# Side-chain changes in a minibinder against the FMN reductase RutF

The target was FMN reductase (NADH) RutF from Pseudomonadota: MSLEVNELVADTRAAMRRLAKSVVILSTSHQGQRLAMAATAVDSLSMEPPSLLACVNRSASIFAAFQAKLPFCVNILARNHEALAQRCGGQVKGEARFAEGDWRERQCIPYLGDAQANIFCANDGEFYYGTHGVFVGRITDVALFGSIEPLIYADARYIGAHLAM

The starting minibinder had 73 residues: GLEELEKAYQQILAEHGEFIGPGDKADAVASLKESIEELIKFLKENPDDPKKQEKAMRLMRKAIKELKELLSN

Predicted starting complex, target first:
Amino acid sequence: MSLEVNELVADTRAAMRRLAKSVVILSTSHQGQRLAMAATAVDSLSMEPPSLLACVNRSASIFAAFQAKLPFCVNILARNHEALAQRCGGQVKGEARFAEGDWRERQCIPYLGDAQANIFCANDGEFYYGTHGVFVGRITDVALFGSIEPLIYADARYIGAHLAM
Amino acid sequence: GLEELEKAYQQILAEHGEFIGPGDKADAVASLKESIEELIKFLKENPDDPKKQEKAMRLMRKAIKELKELLSN
Repeated sequence: MSLEVNELVADTRAAMRRLAKSVVILSTSHQGQRLAMAATAVDSLSMEPPSLLACVNRSASIFAAFQAKLPFCVNILARNHEALAQRCGGQVKGEARFAEGDWRERQCIPYLGDAQANIFCANDGEFYYGTHGVFVGRITDVALFGSIEPLIYADARYIGAHLAM
Repeated sequence: GLEELEKAYQQILAEHGEFIGPGDKADAVASLKESIEELIKFLKENPDDPKKQEKAMRLMRKAIKELKELLSN
């Protein structure tokens, strides 16, 4: 890597700190083990069919489940889920991630019962780029809970959002 | 110099252990570690170029500061 590329990478990290993102937890089950990972690289893709994308690092413990094309849930977090996001973001590993929070199960897929939304997905396509896989989730079911009070990640920190008006 | 920055980097890693954080934070930490390690290699391979040495050292100091901030949050 040249010095110019190294500097570009640093500038890219600085730019991404300014991009505010909603925090989700990706959850699934693989080989009898529940898996959860906090993430921000999730967004809607299409309504024909209803779909989203999720980017998962090849090094993440949940990656093998995505590579195996297993179904998963996107749990859109509320402001009061910051501690849970920290747990599922690496504060603890494995099953310990499920020791806190209102975790429930649907067809062997764990989901957070008080998340702002649960979006259940079939794994319906992928491609790989650099350190990540990009996975297409075809949406098969949605549950909504509470009001819109998103947990946000920006400037390498969890922050709250203020509603306009 | 380089030896002093390498010691600072290793001390940060030792004091905080292996980092496990949220997806974007984990990616940033991994990217910083890679950048720092590549800069160390670059500095050792280019000992006689003062402009490249200065730029690489500046980039490395910046990256170490950024890593310390990430691991503190």

All structures and outcomes here were computed, so every statement about binding reflects a prediction rather than a measurement.

In the starting model, binder helices 2 and 3 lay against the target's N-terminal helical stretch, including Leu3, Asn6, Glu7 and Arg13. The start of binder helix 2 and the loop before it reached a second patch, around target Ala38, Thr40, Gly89 and Tyr153. Each candidate made one change to the running best.

## Candidate 1: S31W

Binder Ser31, in helix 2, hydrogen-bonded to target Arg13. With S31W engineered in, the binder was predicted to be a looser partner, and serine stayed. The variant could not be placed reliably on the target. Losing the hydroxyl and fitting in a bulky indole are both plausible costs.

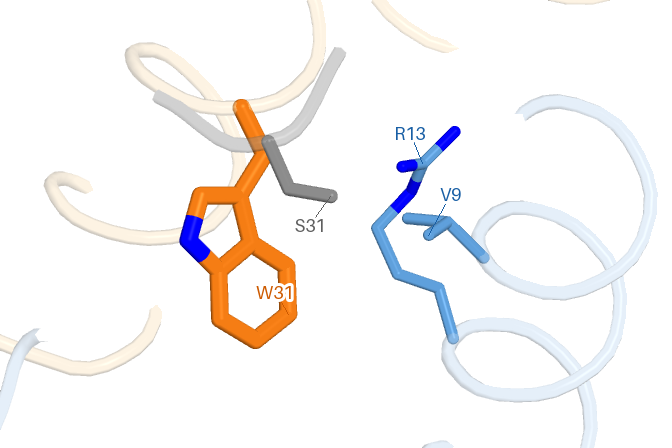
S31W beside target Val9 and Arg13, with the old side chain gray, the new one orange and target residues blue. Only one of the repeated predictions is pictured each time, with dashes for its possible hydrogen bonds; the description keeps to bonds found in a majority of the models.

## Candidate 2: L32V

Binder Leu32, also in helix 2, packed against target Arg13. Predicted affinity increased following L32V, which became the running best. Valine kept that contact, while binder Glu66 gained packing against Arg13 and binder Pro22 against target Ala39 and Thr40. The shorter side chain may have let the binder settle more snugly.

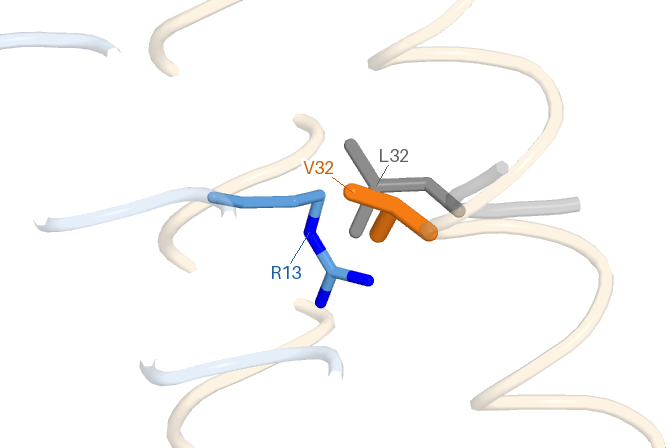
L32V beside target Arg13.

## Candidate 3: D27Q

Binder Asp27, in helix 2, hydrogen-bonded to target Asn57 and His132. In modelled binding, D27Q was on par with the running best and was not kept. Glutamine bonded only to His132, and binder Pro22 lost some packing while binder Asp24 gained some against target Thr40. The negative charge at position 27 appeared dispensable.

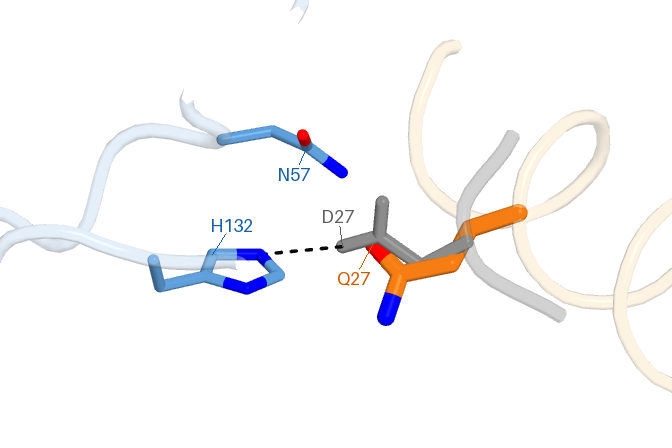
D27Q with target Asn57 and His132.

## Candidate 4: E69Y

Binder Glu69, in helix 3, only grazed target Arg17. The E69Y variant's predicted binding was judged better, and the change was carried forward. Tyrosine lay against target Arg17 and Asp155 and hydrogen-bonded to both the side chain and backbone of Asp155. Its ring probably supplied packing surface, and its hydroxyl could donate a hydrogen bond where glutamate offered a like charge.

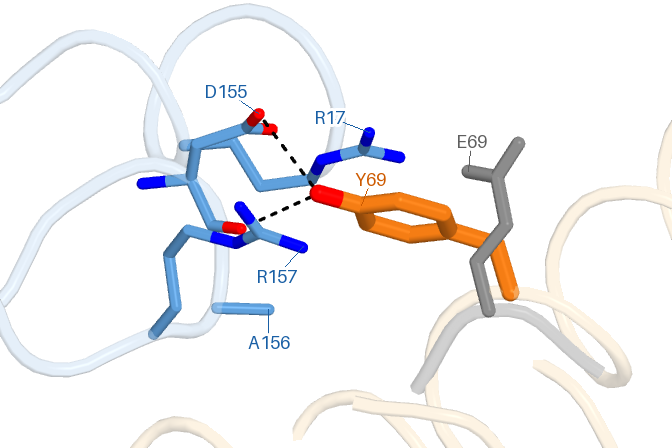
E69Y with target Arg17, Asp155, Ala156 and Arg157.

## Candidate 5: E66H

Binder Glu66, in helix 3, packed against target Arg13 and formed a salt bridge with it. E66H sent predicted binding far down and was dropped. No dependable pose emerged, but a mostly neutral histidine would be a poor substitute for a carboxylate next to arginine.

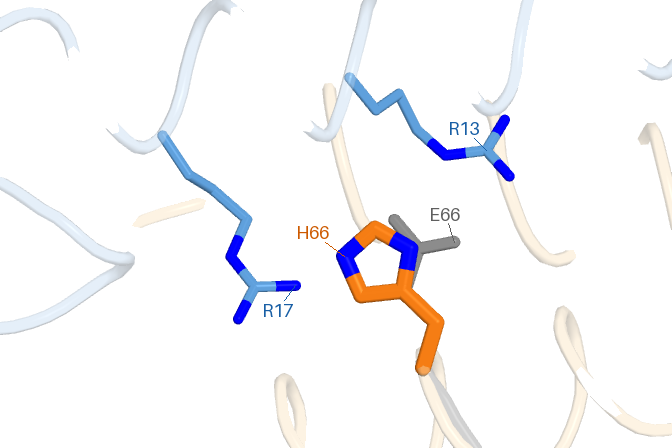
E66H laid onto the earlier design's pose, with target Arg13 and Arg17.

## Candidate 6: L39F

Binder Leu39, in helix 2, rested against target Asn6. With L39F, the target was expected to find the binder a much looser partner, so leucine stayed. Phenylalanine touched target Leu3 as well as Asn6, and binder Glu18 gained a salt bridge to target Lys93. However, binder Ser35 lost its hydrogen bond to target Arg13 and traded its backbone bond to Asn6 for a side-chain one. The larger ring may have nudged the helix out of position.

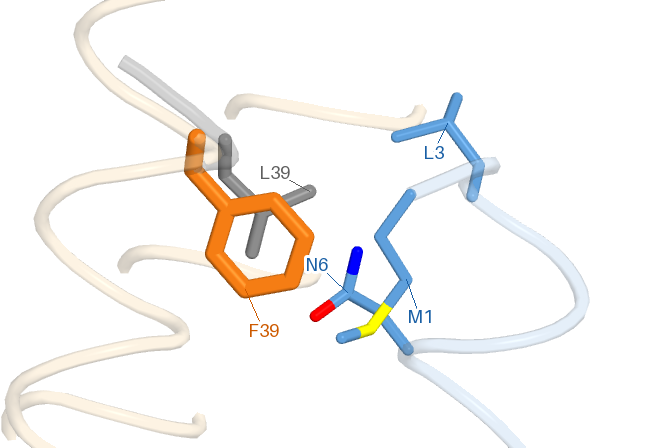
L39F with target Met1, Leu3 and Asn6.

## Candidate 7: F42Q

Binder Phe42, farther along helix 2, packed against target Leu3. Computed affinity decreased sharply following F42Q, and the running best stood. The model gave no trustworthy placement. Polar glutamine presumably could not cover the leucine as the hydrophobic ring had.

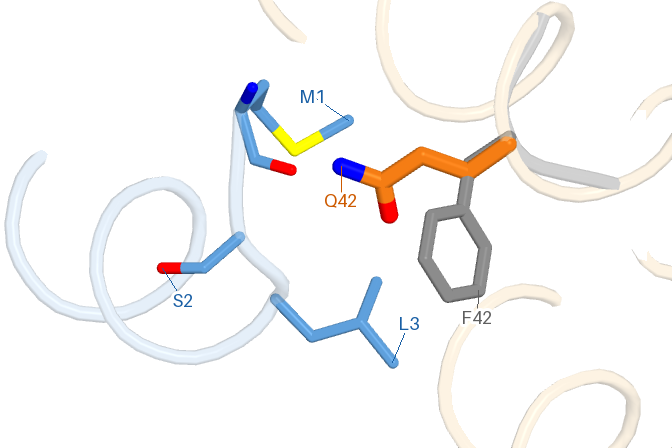
F42Q laid onto the earlier design's pose, with target Met1, Ser2 and Leu3.

## Candidate 8: S31V

This change put valine in place of binder Ser31, a hydrogen-bond partner of target Arg13. In predicted binding, S31V was far inferior to the running best and was discarded. Valine merely brushed target Val9. Binder Ser35 lost its bond to Arg13, and binder Glu66 its packing there. Since small valine and large tryptophan both fared poorly, the hydroxyl probably mattered beyond size alone.

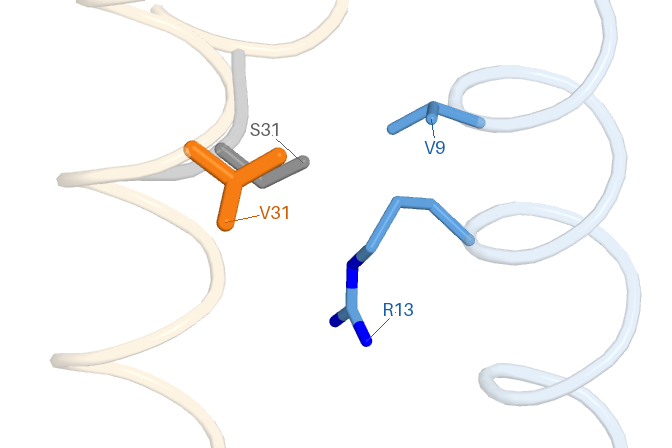
S31V with target Val9 and Arg13.

## Candidate 9: V32L

Binder Val32 sat against target Arg13, and V32L restored the starting residue. Its modelled binding was judged worse, so valine remained. Leucine touched the same arginine, so the contacts did not explain the difference, although the ranking agreed with candidate 2.

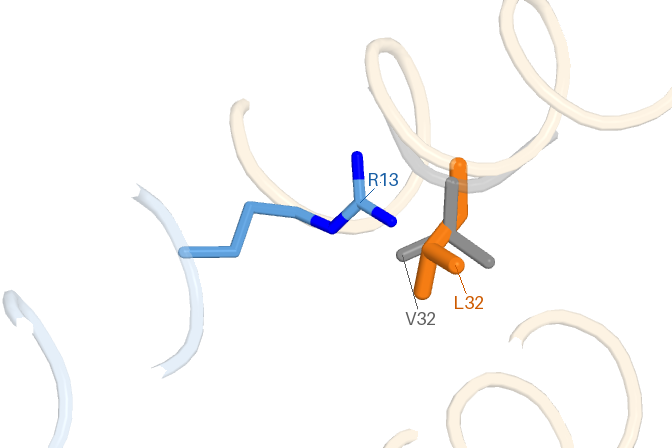
V32L beside target Arg13.

## Candidate 10: E66G

E66G removed the binder side chain that lay along target Arg13 and paired with its charge. Predicted binding was far down against the running best, and glutamate stayed. There was no reliable pose to inspect. Glycine can destabilize a helix, but the similar result with histidine pointed to the lost salt bridge as the shared cause.

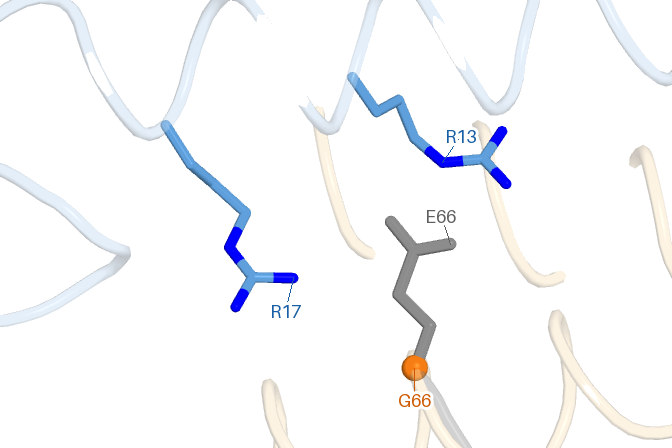
E66G laid onto the earlier design's pose, with target Arg13 and Arg17.

## Candidate 11: A28M

Binder Ala28, in helix 2, scarcely reached target Arg13. With A28M built in, the binder was predicted to be a tighter partner and became the running best. Methionine packed against target Met16 and Arg17. Its flexible, nonpolar chain likely filled space that alanine had left empty.

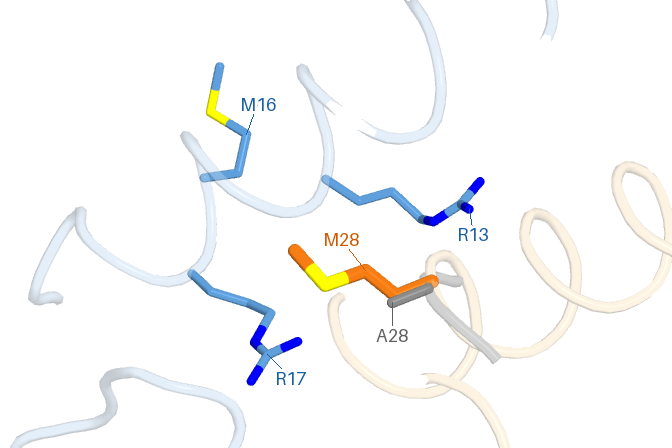
A28M with target Arg13, Met16 and Arg17.

## Candidate 12: K65A

Binder Lys65, in helix 3, had no lasting contact with the target. Predicted affinity was maintained following K65A, which was not adopted. Alanine made no steady contact either, as expected for a position outside the interface.

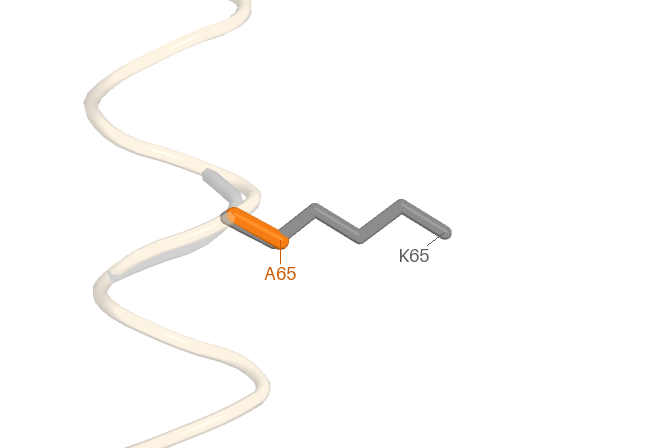
K65A, with no target residue close enough to draw.

## Candidate 13: V32D

V32D placed an acid where binder Val32 met target Arg13. In computed binding, it was inferior to the running best and was set aside. Aspartate kept the packing and added a salt bridge to Arg13, while binder Glu66 gained one to target Arg17. Those gains did not explain the result, though stripping water from a partly buried carboxylate may have cost more than the pairing returned.

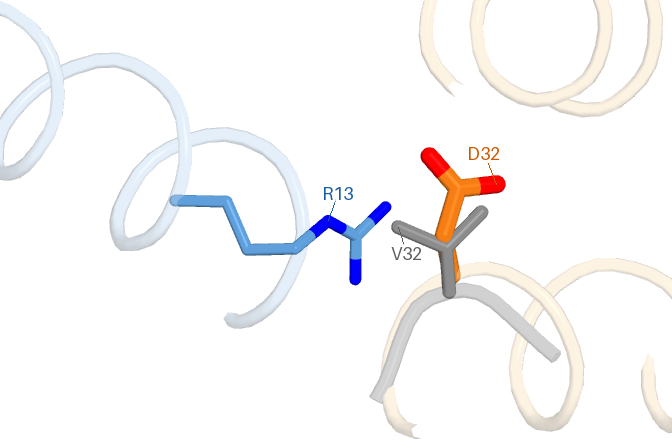
V32D beside target Arg13.

## Candidate 14: F19P

Binder Phe19, in the loop before helix 2, made only glancing contact with target Gly90. The F19P variant's predicted binding was judged better, making it the running best. Proline just skimmed target Gly89, while binder Lys25 gained packing against target Ala156. The benefit was probably indirect, perhaps from proline stiffening the loop in a suitable shape.

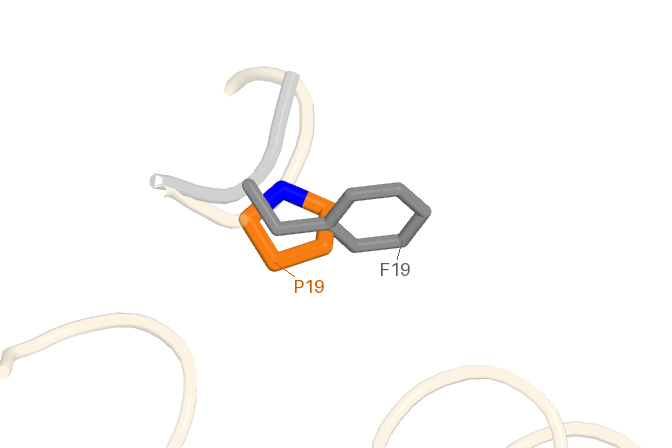
F19P, with no target residue close enough to draw.

## Candidate 15: I20N

Binder Ile20, in the same loop, leaned on target Gln86 and Gln91. I20N left modelled binding flat and was not retained. Asparagine met both glutamines, although binder Lys25 lost its contact with target Ala156. These polar neighbors apparently did not require a hydrophobic partner.

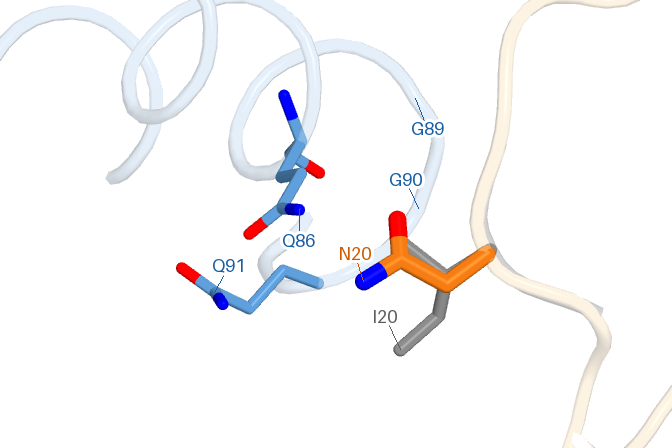
I20N with target Gln86, Gly89, Gly90 and Gln91.

## Candidate 16: D24T

Binder Asp24, early in helix 2, formed a salt bridge with target Lys21 and a hydrogen bond with target Thr40. With D24T, the binder was predicted to hold on about as tightly, and aspartate stayed. Threonine kept the hydrogen bond, but the salt bridge disappeared, as did binder Lys25's packing. This charge pair seemed to contribute little.

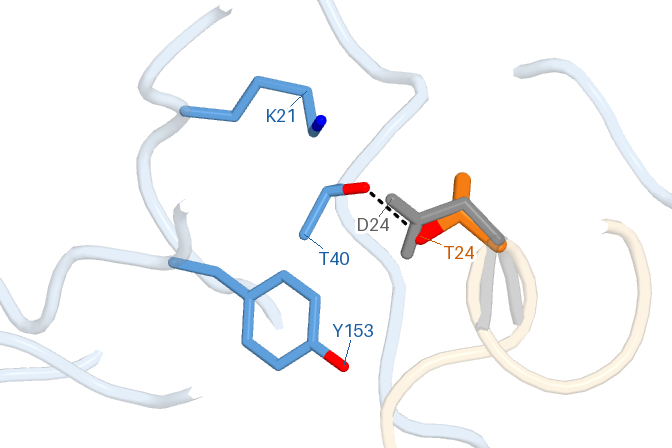
D24T with target Lys21, Thr40 and Tyr153.

## Candidate 17: M28L

Binder Met28 lay against target Met16 and Arg17. Computed affinity held steady following M28L, so methionine remained. Leucine packed against target Arg13 and Arg17, binder Glu66 gained a salt bridge to Arg17, and binder Lys25 lost its packing. Either nonpolar side chain seemed able to fill the space.

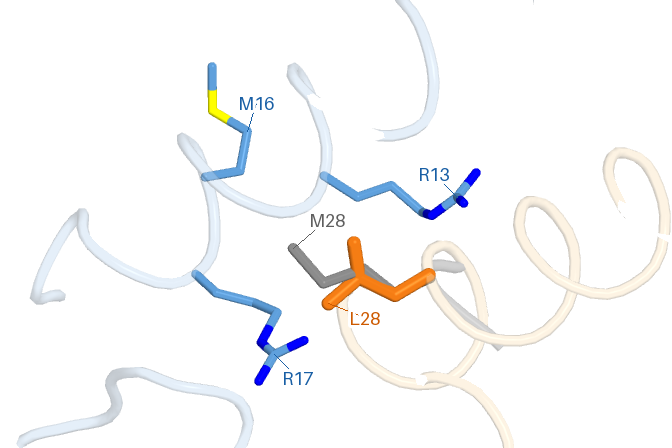
M28L with target Arg13, Met16 and Arg17.

## The overall best design

Candidate 14, carrying F19P, A28M, L32V and E69Y, was predicted to bind far better than the start, with a confidently modelled interface.

Its sequence was: GLEELEKAYQQILAEHGEPIGPGDKADMVASVKESIEELIKFLKENPDDPKKQEKAMRLMRKAIKELKYLLSN

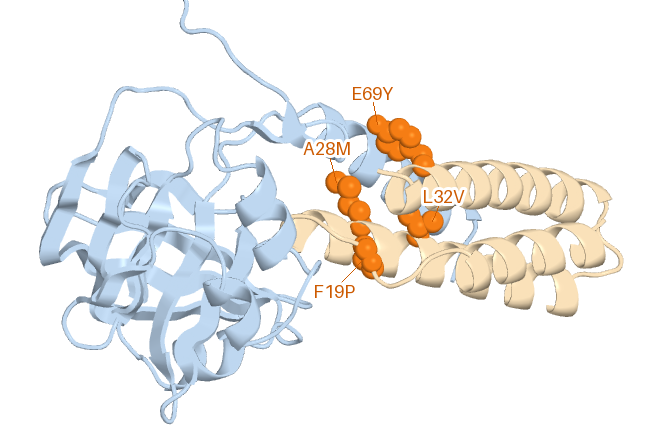
The whole final complex, with the target pale blue, the binder pale orange and side chains that differ from the start as orange spheres.

## What this target wants from a binder

The predictions favored surrounding target Arg13 with a serine hydroxyl at binder position 31, a compact nonpolar valine at 32 and a glutamate at 66. Near target Leu3 and Asn6, they favored hydrophobic cover from binder Phe42 and Leu39. Around target Arg17, they preferred methionine or leucine at binder position 28, plus a tyrosine at 69 that also reached target Asp155.

Proline was favored at binder position 19, just ahead of Gly21, Pro22 and Gly23, which contacted the second patch but were never varied. Binder positions 20, 24, 27 and 65 each tolerated the one substitute tried.

The predictions argued against removing the binder's hydroxyl at 31 or acid at 66, enlarging 39 to an aromatic, making 42 polar, or putting leucine or aspartate at 32, even when a change offered an extra contact.